The binder covers a surface of β-strands and their connecting loops on a single-stranded DNA-binding protein from Bacteroidota, where exposed hydrophobic side chains lie among charged ones. The structures and outcomes described here are all computer predictions, and none has been measured.

Target sequence: MRGMNRVMLVGNLGKDPEVKILGDGISVARIQLATTEVFRDKDGTAKADTQWHTVIFWRGLAELAGKYLRKGSLVYVEGKMRYRKYEDKEGVMRYVAEVMANHLLMLDKRMSESKVDDSVEELLPF

Starting binder, a nanobody: QVQLVESGGGLVQVGGSLRLSCVVSGSVDYIFGAGWYRQAPGKRREMVADIYEGGDTKYAGSVKGRFTISRDNAKKTSYLQMNNVKPEDTGVYYCRLYSWDDYWGQGTQVTVSS

Co-folded model of the target and the binder:
């Protein structure tokens, strides 16, 4: 192994996942994930620093994200940071950073308790 | 504005080979992959081959082992190598770009002559 590229995030979705189904039924999903850190400024006042992350899911994880995640869902995601650039329609170069997820854990209890049995296994993989 | 331009179509003899190209121009947010579809007269457009980010490929059963899809990311180009062509391969071939929006080329005619 010639290096490590790993990102781990816990946060809330800012909106419902965007889901796309490709040829032959392969799913891709995109979420916007907010992570918030609380600290005190020099006056002792509590402040919050919120960062937004774009997370991409493929295949089975994309299906799970589309099926179970909604705006406000609390999740743990783990994956690799990926950087890319593209020119937008106005000719401006855009630089983006995305987490290519390979692990998803749902941390809230939005599911009804009658569906918890299947969801419990998805919440345990630590 | 995104445009997909196919080239390389034409007349080919049964058993012969042909290589199709699809060049992407314009601004695309994210490219999940590329594909080739085909449509024979009076029939529905069908998937021929897909290639996804990371290099995974899928093929229609009727072309598996004969056709190969590939990409050159630097040139923003996908290719369909068609070998050992058969009369049933005749049709209009469309390239497709998989993104958050769907993009299609205008199509290129492939005619297999006996």
């Amino acid at each position: 192994m010639r290096g490590m590229n790993r990102v781990m995030l816990v946060g809330n979705l800012g909106k419902d996942p965007e889901v796309k189904i490709l040829g032959d039924g392969i799913s891709v999903a995109r979420i916007q994930l907010a992570t918030t850190e609380v600290f005190r400024d020099k006056d002792g006042t509590a402040k919050a620093d919120t960062q937004w992350h774009t997370v991409i899911f493929w295949r089975g994880l994309a299906e799970l994200a589309g099926k179970y995640l909604r705006k406000g869902s609390l999740v743990y995601v783990e994956g690799k940071m990926r950087y890319r650039k593209y020119e937008d329609k106005e000719g401006v170069m855009r630089y983006v950073a995305e987490v290519m997820a390979n692990h998803l854990l749902m941390l809230d209890k939005r599911m009804s308790e009658s569906k918890v049995d299947d969801s419990v296994e998805e919440l345990l993989p630590f | 504005q995104v445009q997909l331009v196919e080239s390389g179509g034409g007349l080919v003899q049964v058993g012969g080979s042909l290589r199709l190209s699809c060049v992407v121009s314009g601004s695309v947010d994210y490219i999940f992959g590329a594909g080739w579809y085909r449509q024979a007269p009076g029939k529905r457009r069908e998937m021929v081959a897909d290639i996804y980010e990371g290099g995974d490929t899928k093929y229609a059963g009727s072309v598996k082992g004969r056709f190969t899809i590939s990409r050159d990311n630097a040139k923003k180009t996908s290719y369909l190598q068609m070998n050992n062509v058969k009369p049933e391969d005749t049709g209009v071939y469309y390239c497709r770009l998989y993104s958050w929006d769907d993009y299609w080329g205008q199509g290129t005619q492939v005619t297999v002559s006996s």

Residues are numbered sequentially along each chain, not by an antibody scheme. Every swap is in one of the nanobody's binding loops, CDR1 to CDR3, and each design is built from and compared with the best design so far.

## Design 1

Do Asp50→Gln and Trp100→Glu improve binding? No, they make predicted binding far worse. In CDR3, Trp100 lies against the target's Glu18, Lys20, Val28, Ala29 and Arg30, while Asp50 in CDR2 only grazes the surface. The variant cannot be placed reliably on the target. Losing a broad ring is a plausible cause, though the swaps are not separated.

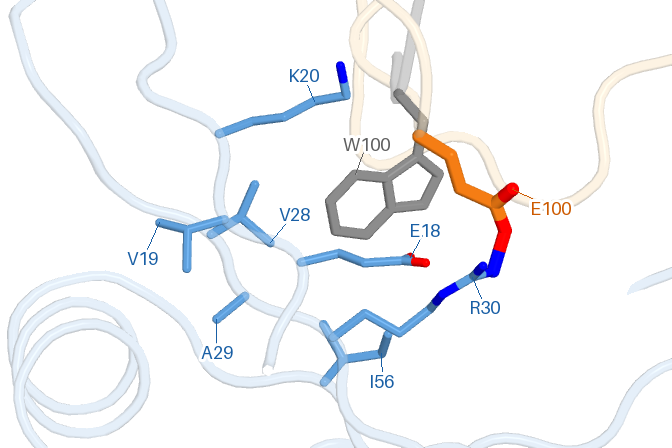
Trp100→Glu near target Glu18, Lys20 and Arg30, with the old side chain gray, the new one orange and target residues blue. Dashes in these pictures mark polar contacts in a single prediction; the text counts only contacts that most of the models share.

## Design 2

Would you agree that Phe32→Ile with Tyr52→Val makes a better binder? The prediction disagrees: it binds far worse. Phe32 in CDR1 rests on target Leu22, Val28 and Trp58. Tyr52 in CDR2 meets target Leu22 and Ile26 and hydrogen-bonds to the Gly23 backbone. The replacements remain hydrophobic, but may cover this patch less well than flat rings.

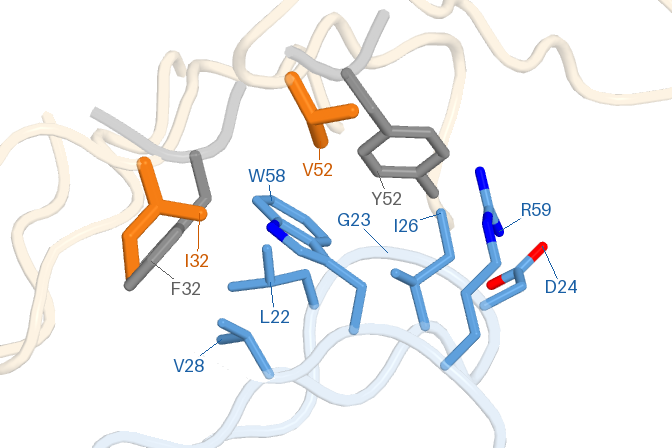
Phe32→Ile and Tyr52→Val beside target Leu22, Ile26, Val28 and Trp58.

## Design 3

Do Tyr98→Gly and Asp102→Ser, both in CDR3, strengthen binding? No, computed binding gets much weaker. Tyr98 leans on target Leu22 and Gly23, and Asp102 forms a salt bridge with target Lys20. Glycine has no side chain and serine no charge, so both interactions presumably vanish.

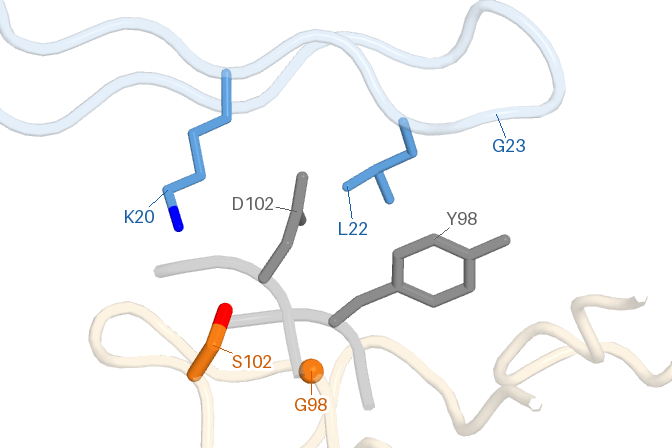
Tyr98→Gly and Asp102→Ser with target Lys20, Leu22 and Gly23.

## Design 4

Does Phe32→Tyr alone compromise binding? Yes, predicted binding suffers. The swap adds only a hydroxyl to the ring touching target Leu22, Val28 and Trp58. No dependable structure shows where it goes, but a polar tip could be hard to accommodate among these hydrophobic neighbours.

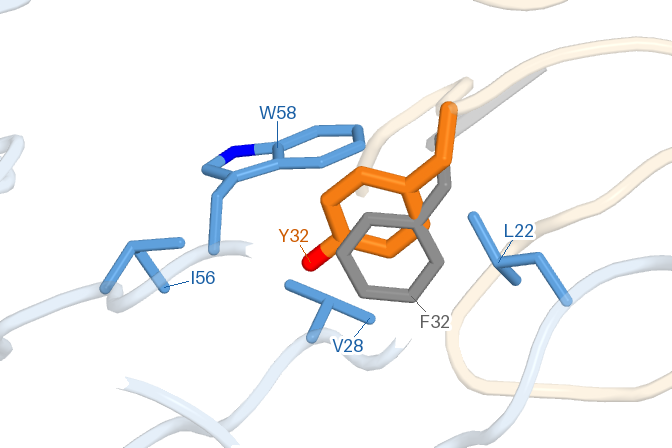
Phe32→Tyr among target Leu22, Val28, Ile56 and Trp58.

## Design 5

Is binding improved by Glu53→Val and Trp100→Tyr? No, it is predicted to worsen. Glu53 in CDR2 touches target Trp58 and forms a salt bridge with target Arg82, which valine cannot do. Tyrosine keeps position 100 aromatic but alters its shape and polar group. Either swap could be responsible.

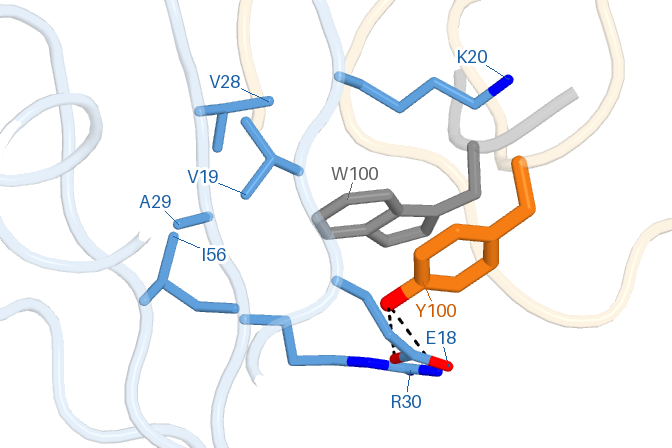
Trp100→Tyr near target Glu18, Lys20, Val28 and Arg30.

## Design 6

Suppose someone calls Ser99→Tyr with Asp102→Gln an improvement: does the prediction agree? No, it has this design binding far worse. Ser99 in CDR3 hardly reaches target Lys20, whereas Asp102 pairs with its charge. Neutral glutamine gives up that salt bridge, and a bulky tyrosine may disturb the loop.

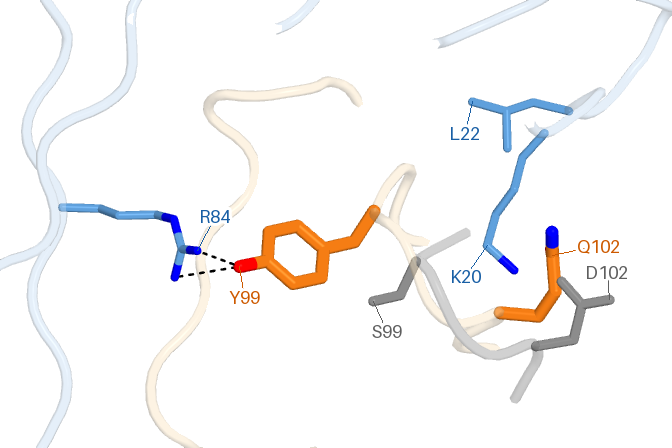
Ser99→Tyr and Asp102→Gln with target Lys20, Leu22 and Arg84.

## Design 7

Do Val28→Phe and Phe32→Thr in CDR1 strengthen binding? No, modelled binding weakens sharply. The binder's Val28 only brushes target Tyr86, so it has little contact to lose. Small, polar threonine probably cannot replace the ring against target Leu22, Val28 and Trp58, although the added bulk at position 28 may also cost something.

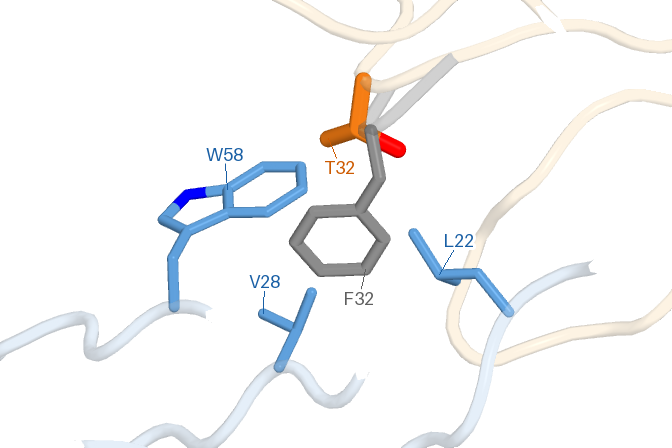
Phe32→Thr, laid onto the earlier design's pose, by target Leu22, Val28 and Trp58.

## Design 8

Is binding compromised by Val28→Ile and Phe32→Trp? Yes, it is expected to be weaker. Isoleucine is a modest change at the fringe, near target Tyr86, while tryptophan enlarges the ring facing target Val28 and Trp58. Designs with smaller and larger residues at position 32 have both lost ground, suggesting a fit particular to phenylalanine.

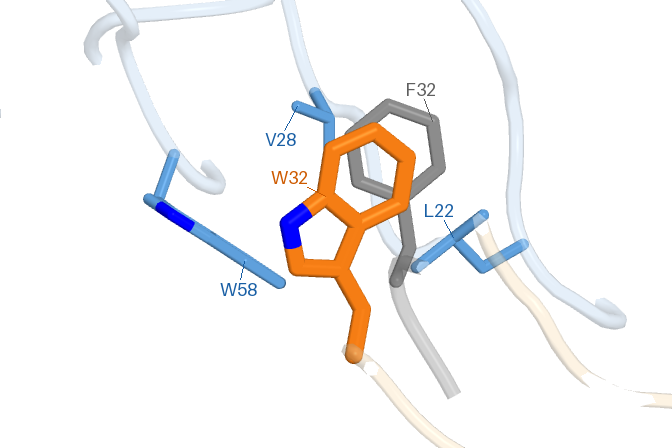
Phe32→Trp beside target Leu22, Val28 and Trp58.

## Design 9

Do Ser27→Arg and Tyr98→Leu improve binding? No, computed binding is worse. Ser27 in CDR1 hydrogen-bonds to the backbone of target Glu87 and nestles against Asp88 and Lys89. Long, positive arginine may suit that spot poorly, and leucine may not reproduce the ring's contact with target Leu22 and Gly23.

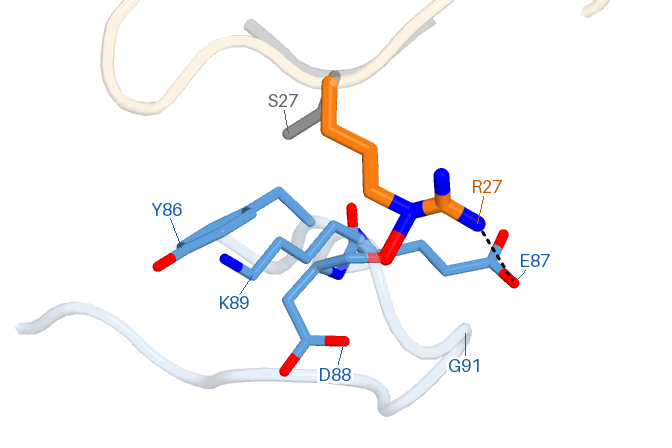
Ser27→Arg near target Glu87, Asp88 and Lys89.

## Design 10

Would you agree that Lys58→Asp gives a better binder? The prediction says it binds worse. Lys58 in CDR2 forms a salt bridge with Asp24 in a target loop. Reversing the charge likely turns that attraction into repulsion.

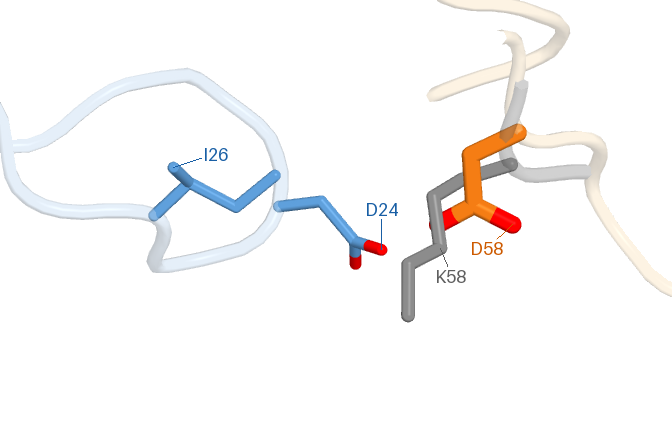
Lys58→Asp with target Asp24 and Ile26.

## Design 11

Do Tyr52→Phe and Asp56→Trp in CDR2 strengthen binding? No, predicted binding stays about the same. Phe52 loses the hydrogen bond to target Gly23, but keeps target Leu22 and Ile26 and adds Trp58. Trp56 lies against target Arg59, replacing a salt bridge, and the binder's Trp100 slips off target Val28. Gains and losses may cancel. The starting nanobody remains the best design so far.

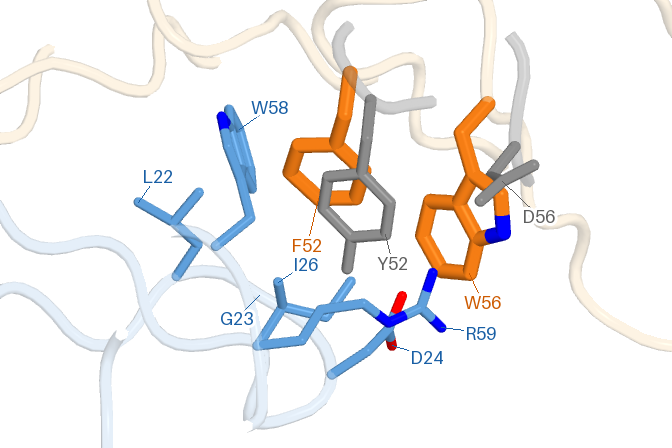
Tyr52→Phe and Asp56→Trp with target Leu22, Ile26, Trp58 and Arg59.

## Design 12

Do Asp56→Tyr and Trp100→Val compromise binding? Yes, severely, according to the prediction. Tyrosine forfeits the salt bridge to target Arg59, but the previous design tolerates an aromatic residue there. Suspicion therefore falls more on valine, probably too small to span the target strands carrying Lys20 and Arg30.

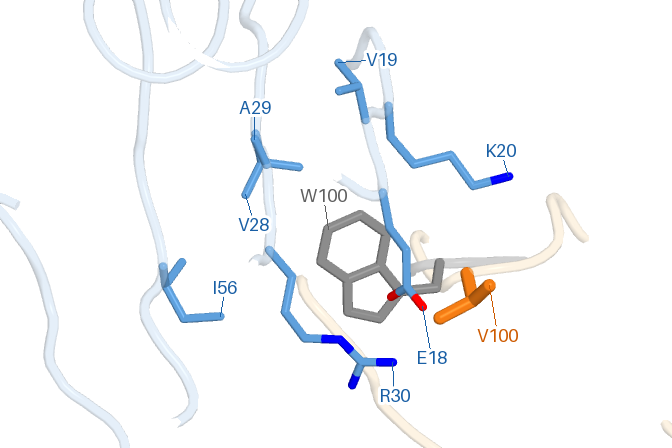
Trp100→Val near target Glu18, Lys20, Val28 and Arg30.

## Design 13

Does pairing Phe32→Tyr with Trp100→Tyr improve binding? No, modelled binding is far worse. Tyr32 is already unfavorable alone, at the patch around target Trp58. The larger drop here suggests that Tyr100 adds its own penalty near target Lys20 and Arg30, so being aromatic is apparently not enough.

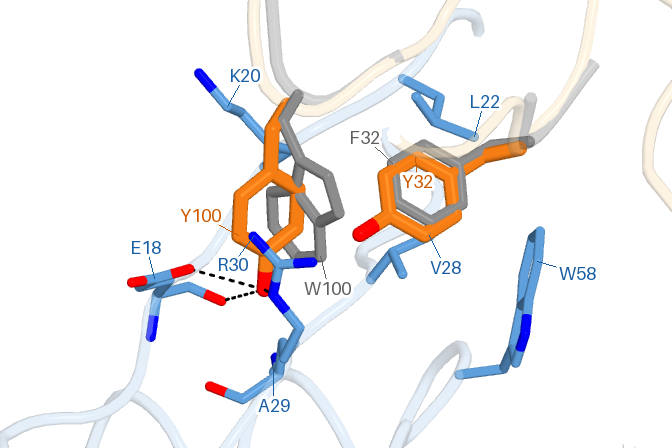
Trp100→Tyr and Phe32→Tyr with target Lys20, Leu22, Arg30 and Trp58.

## Design 14

Is it fair to call Asp29→Val with Lys58→Ser a better binder? Yes, it is predicted to bind better. In CDR1, Val29 gives up salt bridges to target Arg30 and Arg84 and a backbone hydrogen bond to the latter, settling instead against target Tyr86 and Val96. Ser58 trades the salt bridge with target Asp24 for a hydrogen bond.

Elsewhere, the binder's Asp50 gains a hydrogen bond to the backbone of target Asp24, and its Glu53 a salt bridge to target Arg84. Its Tyr30 and Phe32 let go of target Arg82 and Leu22, respectively. New hydrophobic contact and a compact partner for the aspartate may both help, but neither swap can claim the credit alone. Both are carried forward.

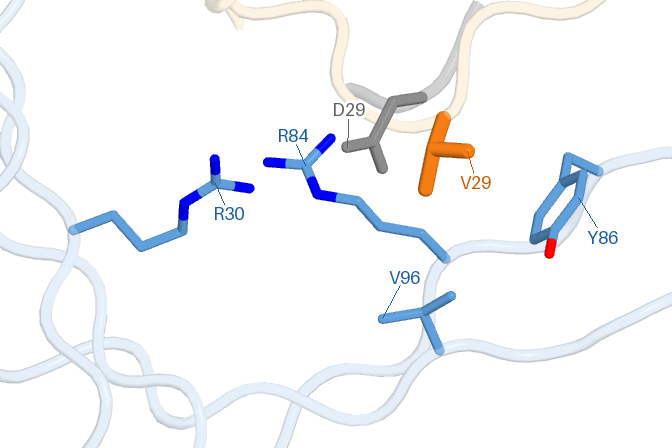
Asp29→Val among target Arg30, Arg84, Tyr86 and Val96.

## Design 15

Do Tyr52→Pro and Ser99→Arg strengthen binding? No, expected binding is much weaker. Proline removes the aromatic ring from target Leu22 and Ile26 and constrains the CDR2 backbone. Arginine may bring a repelling charge toward target Lys20, which serine only skims. The new complex is too uncertain to confirm either explanation.

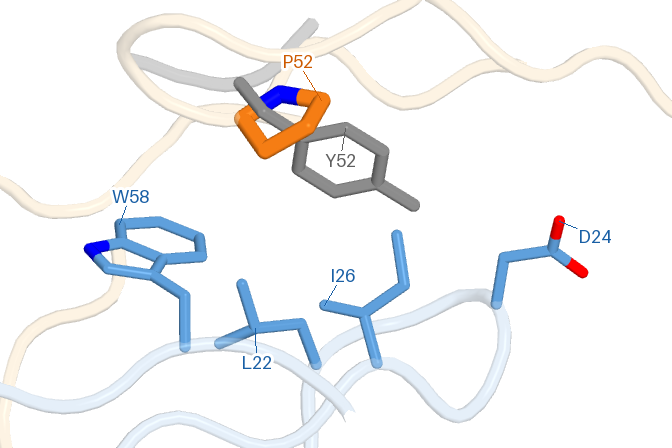
Tyr52→Pro, laid onto the earlier design's pose, by target Leu22, Ile26 and Trp58.

## Design 16

Do Phe32→Trp and Tyr98→Leu harm binding? Yes, predicted binding falls steeply. In the best design so far, Phe32 contacts target Val28 and Trp58, while Tyr98 covers target Leu22 and Gly23 and hydrogen-bonds to the glycine's backbone. Leucine's side chain cannot make that bond, and tryptophan may crowd its site. Each swap has also appeared in an earlier losing pair.

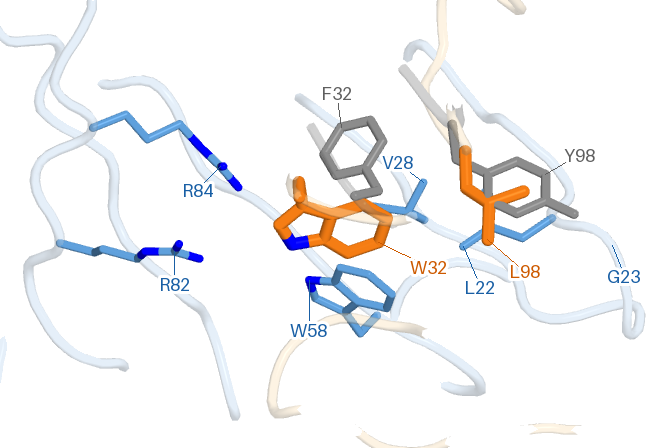
Phe32→Trp and Tyr98→Leu, laid onto the earlier design's pose, with target Leu22, Gly23, Val28 and Trp58.

## Design 17

Does Tyr30→Arg in CDR1 improve binding? Yes, predicted binding improves greatly. Tyrosine rests against target Arg84. Arginine keeps that contact and adds a salt bridge to target Glu98, which apparently outweighs sitting near the like charges of target Arg82 and Arg84.

Neighbouring shifts may contribute. Hydrogen bonds return between the binder's Val29 backbone and target Arg84, and between its Tyr52 and target Gly23, although the bonds recently gained by its Asp50 and Glu53 disappear. The swap is kept, joining Val29 and Ser58.

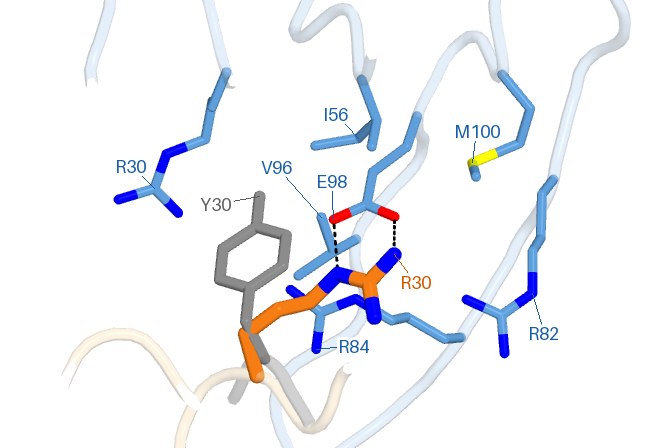
Tyr30→Arg near target Arg82, Arg84 and Glu98.

## Design 18

Would you agree that Arg30→Leu with Tyr98→Phe makes a better binder? The prediction disagrees, with far worse binding. Leucine cannot keep the salt bridge to target Glu98, a likely cost given the previous result. Phenylalanine retains a ring for target Leu22 and Gly23, but its missing hydroxyl could matter too.

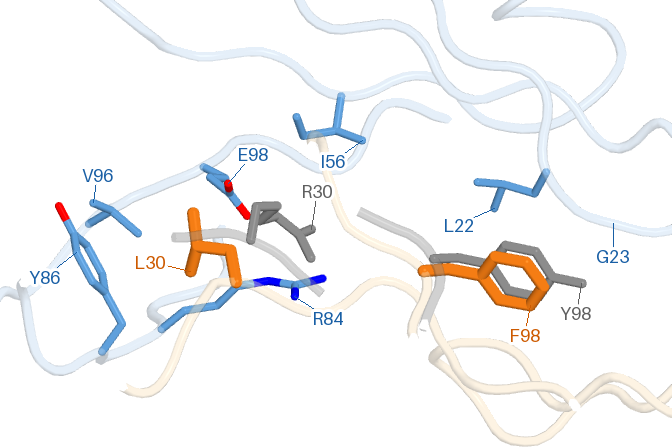
Arg30→Leu and Tyr98→Phe with target Leu22, Gly23, Arg84 and Glu98.

## Design 19

Do Val29→Glu and Trp100→Phe strengthen binding? Yes, computed binding is stronger, and both swaps are kept. Glu29 restores the salt bridges to target Arg30 and Arg84 while retaining valine's contact with target Tyr86, perhaps because it reaches farther than aspartate.

Phe100 still meets target Glu18, Val19, Lys20 and Arg30, but loses target Ala29 and a backbone hydrogen bond to Lys20. The binder's Glu53 also loses its salt bridge to target Arg82. Phenylalanine may be helpful or merely tolerated, and the contacts do not explain why designs with tyrosine here fare worse.

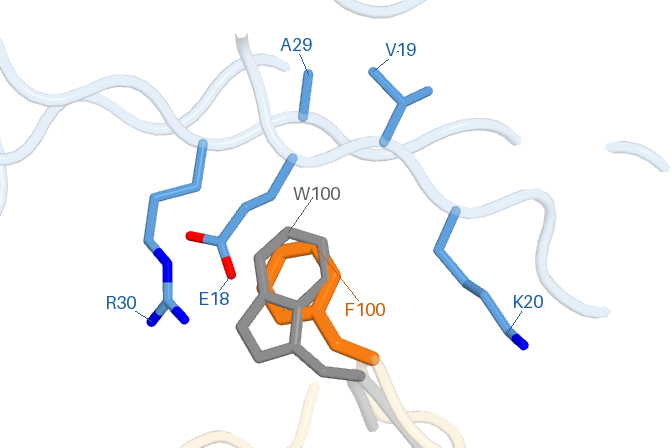
Trp100→Phe beside target Glu18, Val19, Lys20 and Arg30.

## What the predictions favor

Design 19 is the best overall, with predicted binding far better than the start and a confidently modelled interface. Its net changes are Asp29→Glu, Tyr30→Arg, Lys58→Ser and Trp100→Phe.

Final sequence: QVQLVESGGGLVQVGGSLRLSCVVSGSVERIFGAGWYRQAPGKRREMVADIYEGGDTSYAGSVKGRFTISRDNAKKTSYLQMNNVKPEDTGVYYCRLYSFDDYWGQGTQVTVSS

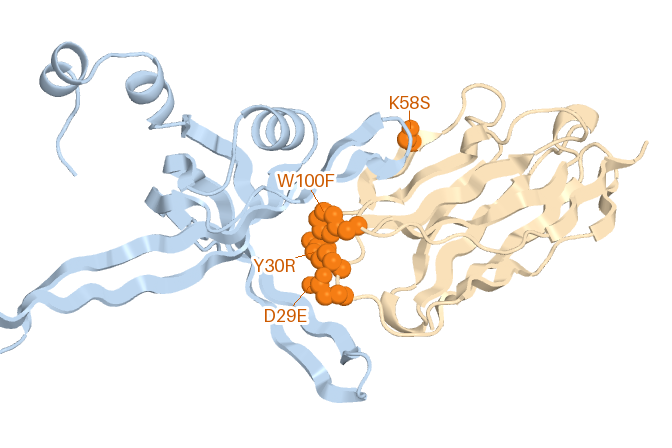
The whole final complex, with the target pale blue, the binder pale orange and side chains that differ from the start as orange spheres.

The predictions favor charges matched to individual partners. The clearest gain comes from arginine at binder position 30, reaching target Glu98. The best design also places glutamate at 29 against target Arg30 and Arg84, and keeps aspartates at 56 and 102 for target Arg59 and Lys20, although the charge at 56 appears replaceable. Serines at binder positions 27 and 58 supply hydrogen bonds to target Glu87 and Asp24.

They also favor aromatic rings at binder positions 32, 52 and 98, over the patch formed by target Leu22, Ile26, Val28 and Trp58. That means phenylalanine at 32, tyrosine or phenylalanine at 52, and tyrosine at 98. Position 100 fares best with phenylalanine or tryptophan lying across target Lys20 and Arg30.

Single swaps argue against a hydroxyl on the binder's Phe32 and an acid facing target Asp24. Paired swaps argue, less directly, against tyrosine at binder position 100, removing the charge at 30 or 102, and replacing the rings at 32, 52, 98 or 100 with non-aromatic side chains.